Target, ureidoglycolate hydrolase from Alphaproteobacteria (possibly one domain of it): MARQWYTAGTRCGIQGNVVHVSFKQMRFSPESLTAEAFQPFGKVLEHSGAGRRHMIESNFSQKEEDLRQAIWVSRLPDAAQFPLVIDQLERHPHSHQAFIPLLEKPFLVVCCPDLPDGAPDLAKTRAFIADRGQGVIYRRNVWHAGLRVLAAPAEFVVVMALSDKDDDVLLDLETELLIEGGANREDERI
Starting binder, a 66-residue minibinder: MDADAIYEVLDERYPDLRHVPSDPSDPRWRASQFRRARRVARAMGVDATDDEIDALVAGWPAYLRR

Computed backbone of the complex, before any changes:
Amino acid sequence: MARQWYTAGTRCGIQGNVVHVSFKQMRFSPESLTAEAFQPFGKVLEHSGAGRRHMIESNFSQKEEDLRQAIWVSRLPDAAQFPLVIDQLERHPHSHQAFIPLLEKPFLVVCCPDLPDGAPDLAKTRAFIADRGQGVIYRRNVWHAGLRVLAAPAEFVVVMALSDKDDDVLLDLETELLIEGGANREDERI
Amino acid sequence: MDADAIYEVLDERYPDLRHVPSDPSDPRWRASQFRRARRVARAMGVDATDDEIDALVAGWPAYLRR
Repeated sequence: MARQWYTAGTRCGIQGNVVHVSFKQMRFSPESLTAEAFQPFGKVLEHSGAGRRHMIESNFSQKEEDLRQAIWVSRLPDAAQFPLVIDQLERHPHSHQAFIPLLEKPFLVVCCPDLPDGAPDLAKTRAFIADRGQGVIYRRNVWHAGLRVLAAPAEFVVVMALSDKDDDVLLDLETELLIEGGANREDERI
Repeated sequence: MDADAIYEVLDERYPDLRHVPSDPSDPRWRASQFRRARRVARAMGVDATDDEIDALVAGWPAYLRR
């Protein structure tokens, strides 16, 4: 029973020609997105509920770099399927990156803090659900997963500071991150 | 090499890739898919060369349209 979990790929139990595909995984359950919990990774774009204007301090450009502001809209036609396998992280060393939902669909935010050598500390991965029109600003150089939504279609205003140089650092993960769909088993009492 | 068997495993493990736009002109997209396909082929015990994996990646958009 327990060995079947590790050796059973998508084809476990198939008569005659059993193909077992399994990779090491770390499991995470999403939590609600809050400014306090997201503080190590960036800012949450939402109104405080007080006053007309809620200022969120963020400087997308750096003085020593020839960066220009870029704004575009990304469209995601389909929702992610959970449990979700994440096998790649990305970061942008020179720019913050903002995602502002236009259609208020809930979306997944997955981030990792750094190890001392700059690699992602996968064991400390955090997964959040952004909801109710929340947006995010990833701080420059923060490891994160590509955008996924829980409901589709979705559209996002994306804001960055860009140059002619590539600011996308991709890392393929040997150990995959498995994001569970947020089901809470403690609610099954009684 | 049984390319359809590898495509089926890729599709089952990474179903959201059907919905992420394919851009065969993007070297990052191609490199990511190459690495995924090679990992899967190796885990299946398929002895595929780099050229065979590259051909499989090139055929990925056509597989998705089936």

The site on the target was a patch of strand residues, with Thr10, Cys12, Ile14, Val21 and Phe23 forming its less polar part. Around it ran an acidic fringe of Asp87, Asp172, Glu174 and Glu176, and loops carrying Asp78, Gln81, Phe82 and Pro83. The binder met it with two helices and the loop between them. In the starting design, Val9 and Ala43 lay against the target's Val21, while Arg13 and Arg39 formed salt bridges with its Glu176. Both the structures and the binding outcomes described here were computed from models of the complex; none was measured.

## Mutant 1: Ser25Asp

This edit changed a residue in the loop between the binder's helices. If Ser25Asp were made, binding would probably be compromised, so the starting design remained the incumbent. Neither Ser25 nor Asp25 held a steady contact with the target. The pose shifted, and binder Asp16 lost its salt bridge with target Arg148, while Arg13 and Tyr14 exchanged some contacts for others. These changes do not clearly explain the result.

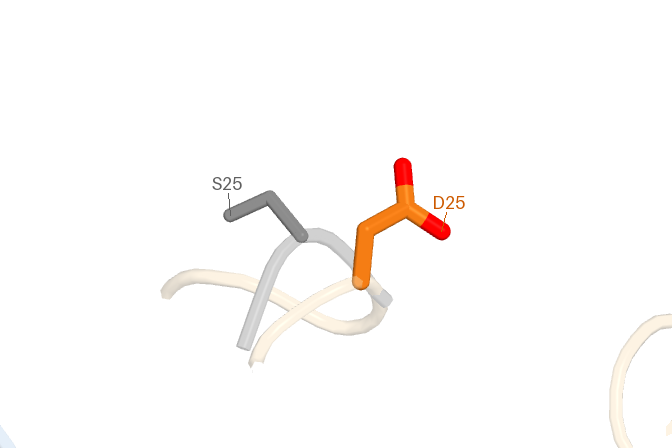
Ser25Asp, with the old side chain in gray and the new one in orange; target residues would be blue, but none lies close enough to be drawn. Here and below, any dashes link polar atoms that lie close in one sampled model; the text counts only contacts that most of the models share.

## Mutant 2: Arg13Glu/Ser32Glu/Ala43Tyr

One edit fell on the first helix and two on the second. Predicted engagement of the target by this mutant waned sharply, and the incumbent stayed. Arg13 had bridged target Glu176 and rested on Phe23, Ser32 had hydrogen-bonded to Gln88, and Ala43 had sat against Val21 and Phe23. The model settled on no reliable pose for the mutant, so its new contacts cannot be read. Glutamate at 13 would probably be repelled by Glu176, but the three edits were not separated.

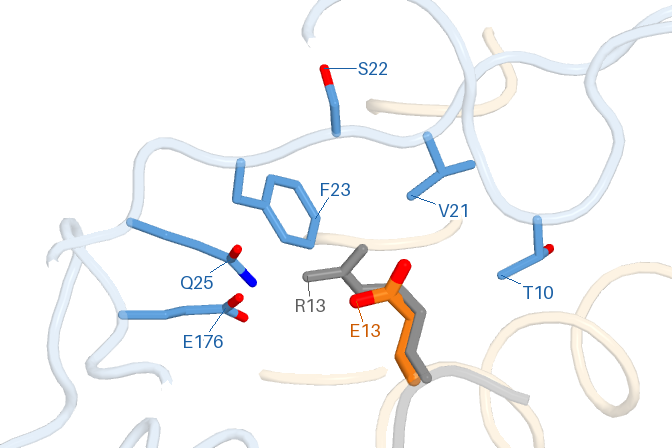
Arg13Glu, laid onto the earlier design's pose, with target Thr10, Val21, Ser22, Phe23, Gln25 and Glu176.

## Mutant 3: Asp11Arg/Arg13Leu/His19Asn

Two edits fell on the first helix and one on the loop after it. By the model's account, the combination appeared to boost binding, and it became the incumbent. Residue 11 had no steady contact before or after. Arg13 gave up its salt bridge with Glu176, and Leu13 lay against the target's Gly9, Thr10 and Phe23 instead. At 19, a hydrogen bond to Asp78 gave way to one with Gln81. Leucine's greasy side chain probably suited Phe23, though the gain belongs to the three edits jointly.

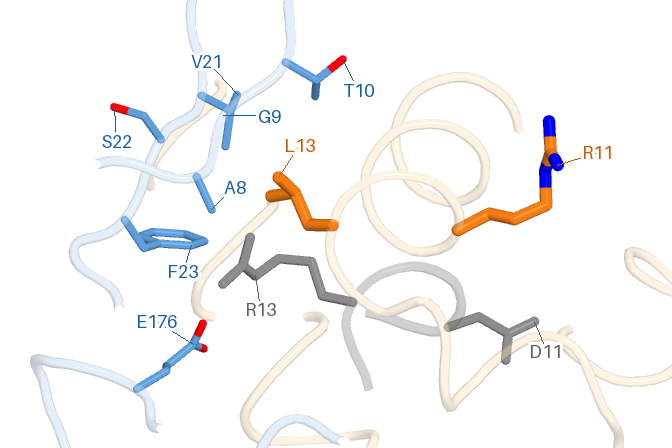
Arg13Leu and Asp11Arg, with target Gly9, Ala8, Thr10, Val21, Ser22, Phe23 and Glu176.

## Mutant 4: Ala37Leu/Thr49Ser

These edits changed one residue on the second helix and one in a loop beyond it. With Ala37Leu/Thr49Ser put into the binder, predicted affinity for the target rose, and both edits were carried forward. Neither position touched the target steadily, before or after. Elsewhere, Leu13 gained Val21 but lost Gly9, and Tyr14 gained Phe23. Val9 and Glu12 both lost Thr10. With gains and losses this mixed, the contacts leave the improvement unexplained.

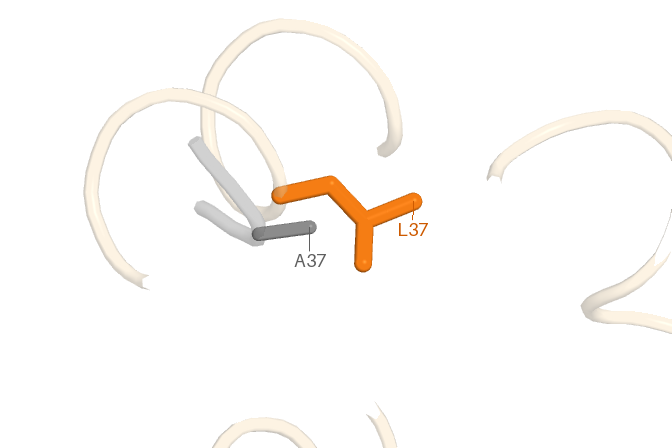
Ala37Leu, with no target residue close enough to be drawn.

## Mutant 5: Gln33Met

This single edit lay on the second helix. Under Gln33Met, binding to the target was predicted to be far better, and the mutant became the incumbent. Residue 33 made no steady contact in either form, so any benefit was indirect. Val9 and Glu12 again met target Thr10, and Leu13 again met Gly9, while Arg35 lost its salt bridge with Asp172. Methionine may have suited the binder's own packing better than the polar glutamine, but the interface contacts cannot confirm that.

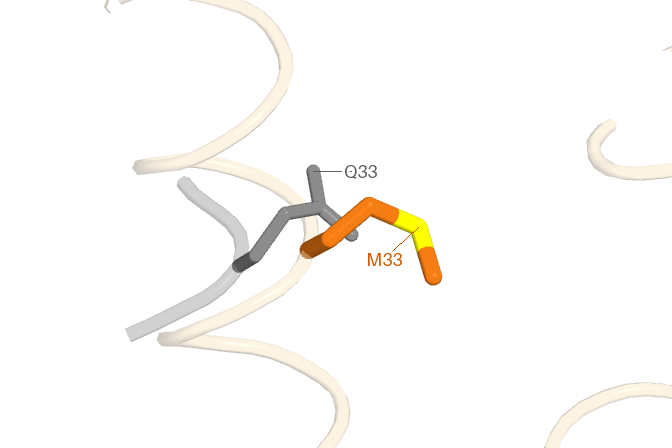
Gln33Met, with no target residue close enough to be drawn.

## Mutant 6: Arg18Gln

Residue 18 sits in the loop between the helices. If Arg18Gln were made, binding would probably be compromised, and the incumbent held. Arg18 had hydrogen-bonded to the side chain of target Gln81 and to the backbone of Phe82; Gln18 kept only the first. Asn19 also lost its bond to Gln81, and Pro15 moved off Pro83 and onto Gln81. The likeliest reason is that the shorter, uncharged glutamine could not replace both arginine contacts.

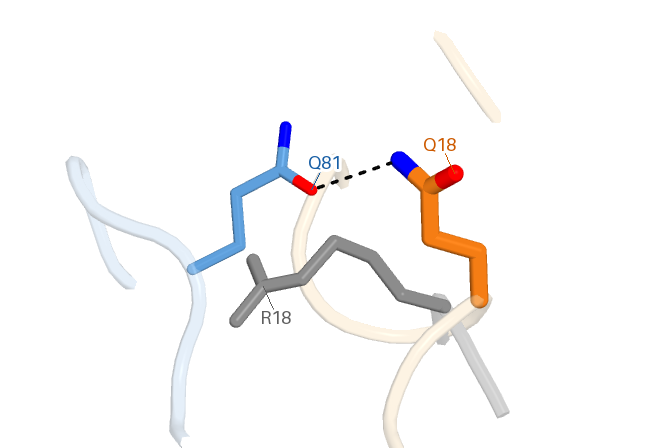
Arg18Gln, with the old binder laid onto the new pose and target Gln81 shown.

## Mutant 7: Arg39Gln/Val40Met

Both edits were neighbors on the second helix. Predicted engagement of the target by this mutant fell away sharply, leaving the incumbent in place. Arg39 had been among the busiest residues: it bridged Glu176, hydrogen-bonded to the backbone of Leu173 and Glu174, and lay against Phe23. Val40 also touched Phe23. No trustworthy pose emerged for the mutant. Losing a positive charge beside acidic residues probably hurt, though Val40Met may have contributed.

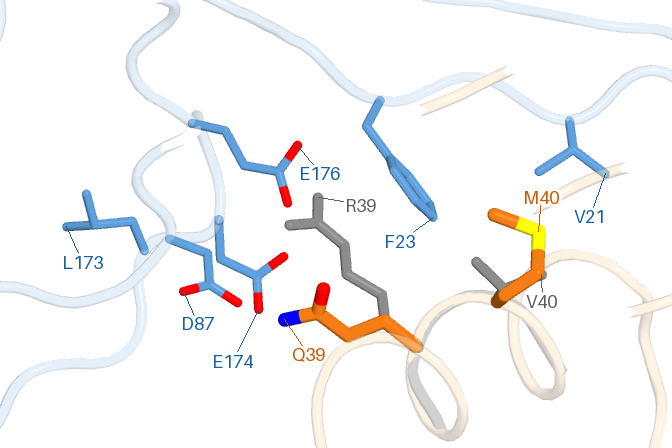
Arg39Gln and Val40Met, laid onto the earlier design's pose, with target Val21, Phe23, Asp87, Leu173, Glu174 and Glu176.

## Mutant 8: Pro21His/Arg39Ile

One edit was in the connecting loop, the other on the second helix. By the model's account, the pair appeared to compromise binding severely, so the incumbent was kept. Pro21 had made only slight contact with target Asp78, whereas Arg39 held the salt bridge and backbone bonds described above. Again the pose was unreliable. Isoleucine can offer neither charge nor side-chain hydrogen bonds to this acidic edge, which probably mattered, but the edits were not tested apart.

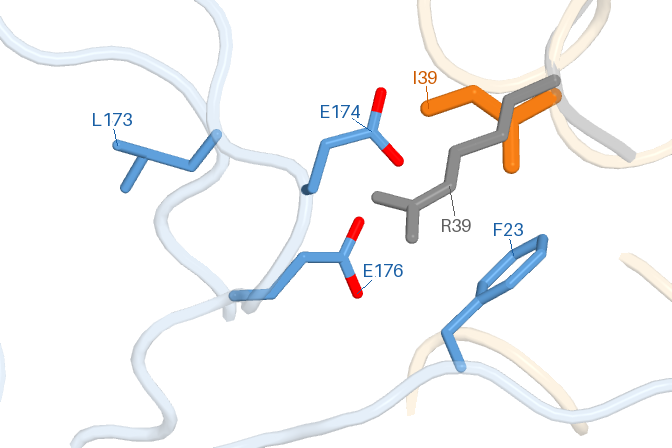
Arg39Ile, laid onto the earlier design's pose, with target Phe23, Leu173, Glu174 and Glu176.

## Mutant 9: Pro15Val/Arg18Asn/Met44Ile

Two edits changed the connecting loop and one the second helix. With all three put into the binder, predicted affinity fell steeply, and the incumbent stood. Pro15 had rested on target Pro83, Arg18 had bonded to Gln81 and the Phe82 backbone, and Met44 had covered Cys12 and Ile14. The mutant gave no dependable pose. Asparagine is shorter than arginine and uncharged, so it probably served poorly at 18, but the share of each edit is unknown.

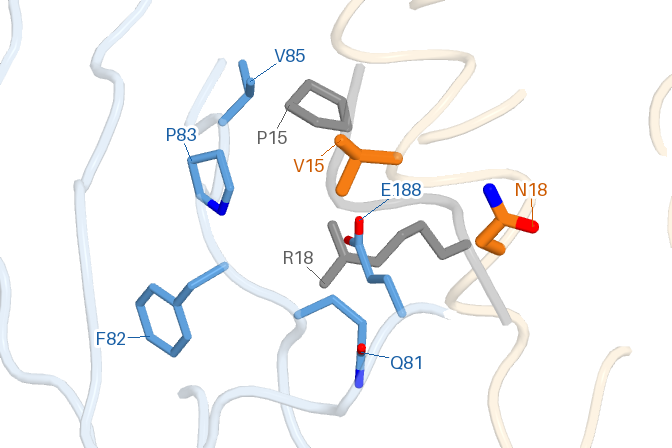
Arg18Asn and Pro15Val, laid onto the earlier design's pose, with target Gln81, Phe82, Pro83, Val85 and Glu188.

## Mutant 10: Ser22Ala/Met33Leu/Ala43Arg

The first edit was in the connecting loop, the others on the second helix. Under this combination, binding was predicted to be far worse, and the incumbent remained. Binder Ala22 kept its backbone hydrogen bond to Asp78 but lost the side-chain bond and the contact with Pro77. Residue 33 still touched nothing steadily. Arg43 gained a salt bridge with Glu174 and a bond to the backbone of target Ser22, but lost Val21. Arg18 lost both its hydrogen bonds. The large, charged Arg43 probably fitted the Val21 side poorly, despite its new bonds, though the edits came together.

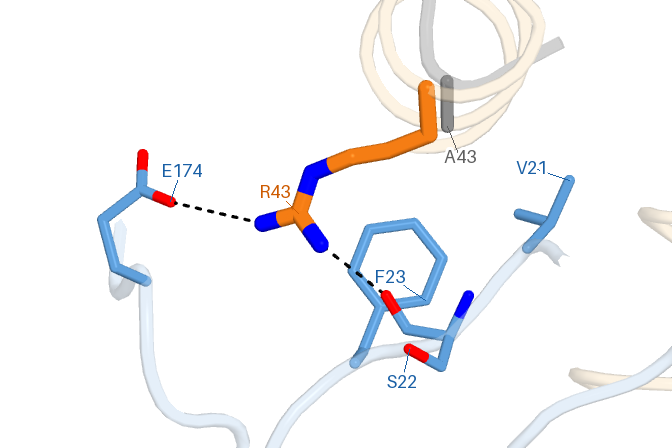
Ala43Arg, with target Val21, Ser22, Phe23 and Glu174.

## Mutant 11: Tyr14Glu

Residue 14 lies where the first helix gives way to the loop. If Tyr14Glu were made, binding would probably be severely compromised, and the incumbent was unchanged. Tyr14 had lain against target Phe23 and Val85 and hydrogen-bonded to Glu176. The mutant had no reliable pose. Here a single edit carried the whole loss: glutamate removed the aromatic ring and probably set a negative charge near Glu176.

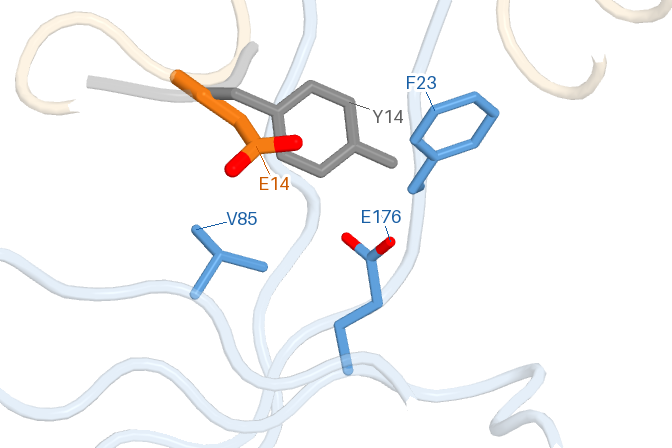
Tyr14Glu, laid onto the earlier design's pose, with target Phe23, Val85 and Glu176.

## Mutant 12: Leu13Ala/Asp16Phe/Arg36Tyr

The edits fell on the first helix, the connecting loop and the second helix. Predicted engagement of the target by this mutant waned greatly, and the incumbent stayed. Leu13 had covered Ala8, Gly9, Thr10, Val21 and Phe23; Asp16 had touched Gln81 and Leu84; Arg36 had bonded to the backbone of Val85. No sound pose followed. Alanine probably left too little side chain to cover what Leu13 had covered, but the loss cannot be assigned to one edit.

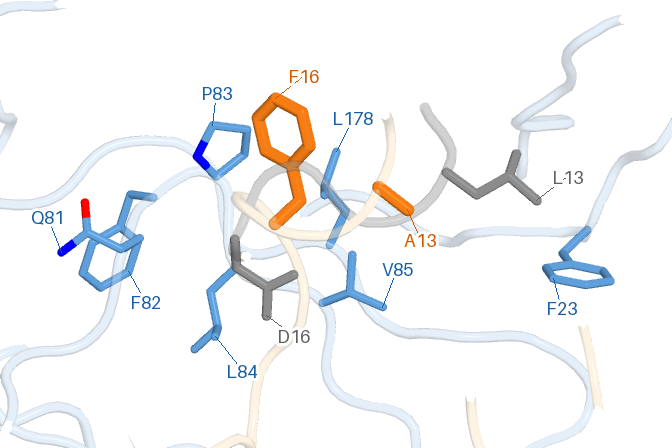
Leu13Ala and Asp16Phe, laid onto the earlier design's pose, with target Phe23, Gln81, Phe82, Pro83, Leu84, Val85 and Leu178.

## Mutant 13: Arg35Gln

This edit lay on the second helix. By the model's account, Arg35Gln appeared to compromise binding badly, and the incumbent was retained. Arg35 had formed a salt bridge with target Asp87 and touched Gln88; Gln35 touched Asp172 instead. The pose shifted, costing Val9 its contacts with Thr10 and Cys12, and Glu12 its contact with Thr10. Uncharged glutamine cannot form the salt bridge, which is the probable reason.

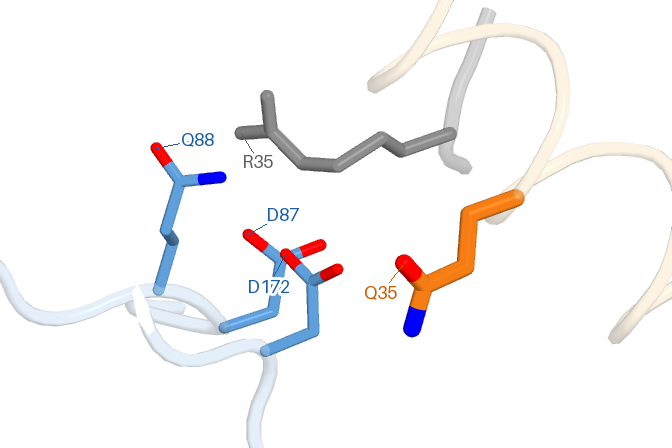
Arg35Gln, with target Asp87, Gln88 and Asp172.

## Mutant 14: Asp16Asn

Residue 16 is in the connecting loop. With Asp16Asn put into the binder, predicted affinity for the target fell, and the incumbent held. Asn16 kept Gln81 and Leu84 and even added Ala80 and a hydrogen bond to the Gln81 backbone. Yet the pose shifted: Val9 lost Thr10, Leu13 lost Gly9 and Pro15 lost Pro83, while Arg28 gained a salt bridge with Asp168. The local contacts do not account for the decline.

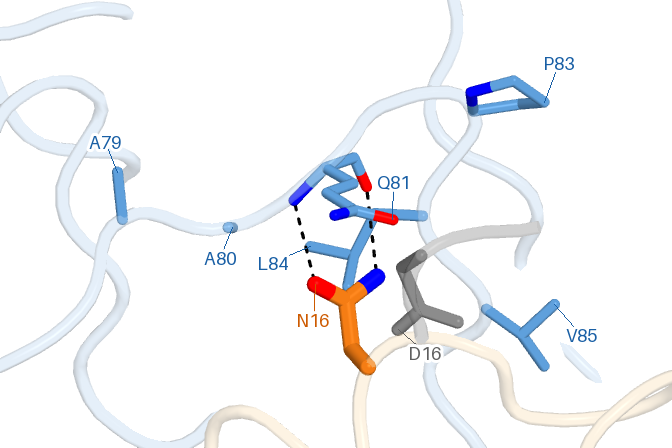
Asp16Asn, with target Ala79, Ala80, Gln81, Pro83, Leu84 and Val85.

## Mutant 15: Val9Met/Arg18Asn/Ala43Trp

The edits spanned the first helix, the loop and the second helix. Under this combination, binding was predicted to be far worse, and the incumbent was not replaced. Val9 had met Thr10, Cys12 and Val21, but Met9 held nothing steadily; nor did Asn18, where Arg18 had made two hydrogen bonds. Trp43 kept Val21 and Phe23 and added Thr10 and Arg11. Its extra contact did not offset the rest, perhaps because so large a side chain crowded the site.

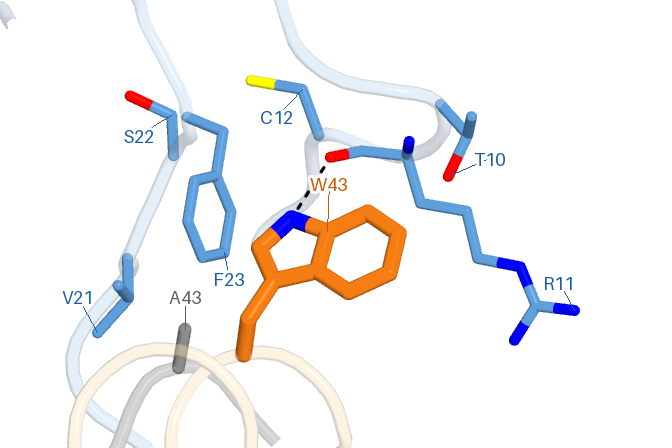
Ala43Trp, with target Thr10, Arg11, Cys12, Val21, Ser22 and Phe23.

## The final design

The best design overall was the mutant 5 incumbent, carrying Asp11Arg, Arg13Leu, His19Asn, Gln33Met, Ala37Leu and Thr49Ser. It was predicted to bind far better than the start, with a confidently modeled interface.

Final binder: MDADAIYEVLRELYPDLRNVPSDPSDPRWRASMFRRLRRVARAMGVDASDDEIDALVAGWPAYLRR

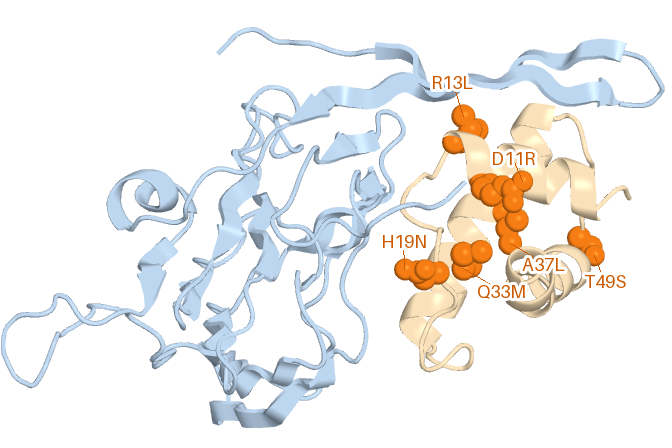
The whole final complex, target in pale blue and binder in pale orange, with the side chains that differ from the start as orange spheres.

## What this target wants from a binder

The predictions favor a greasy center with a positively charged rim. Val9, Leu13, Val40, Ala43 and Met44 cover the strand patch around Thr10, Cys12, Val21 and Phe23. Position 13 favors leucine; glutamate and alanine there both appeared in losing combinations. Position 43 seems to want a small residue, since tyrosine, arginine and tryptophan all accompanied large losses, though never alone.

Tyr14 is worth keeping for its aromatic contacts and its bond to Glu176; glutamate there was costly by itself. Arg35 answers Asp87, and its replacement by glutamine alone was equally discouraging. Arg39 answers Glu176, and both uncharged replacements came with heavy losses, each alongside another edit. In the loop, Arg18 is favored for reaching Gln81 and Phe82: glutamine alone was worse, and asparagine appeared only in losing combinations. Asp16 is best left alone, although the contacts do not say why.

Avoid adding negative charge near Glu176, and do not judge an edit by its new contacts alone. Positions away from the interface also deserve attention: Gln33Met brought a large predicted gain without touching the target.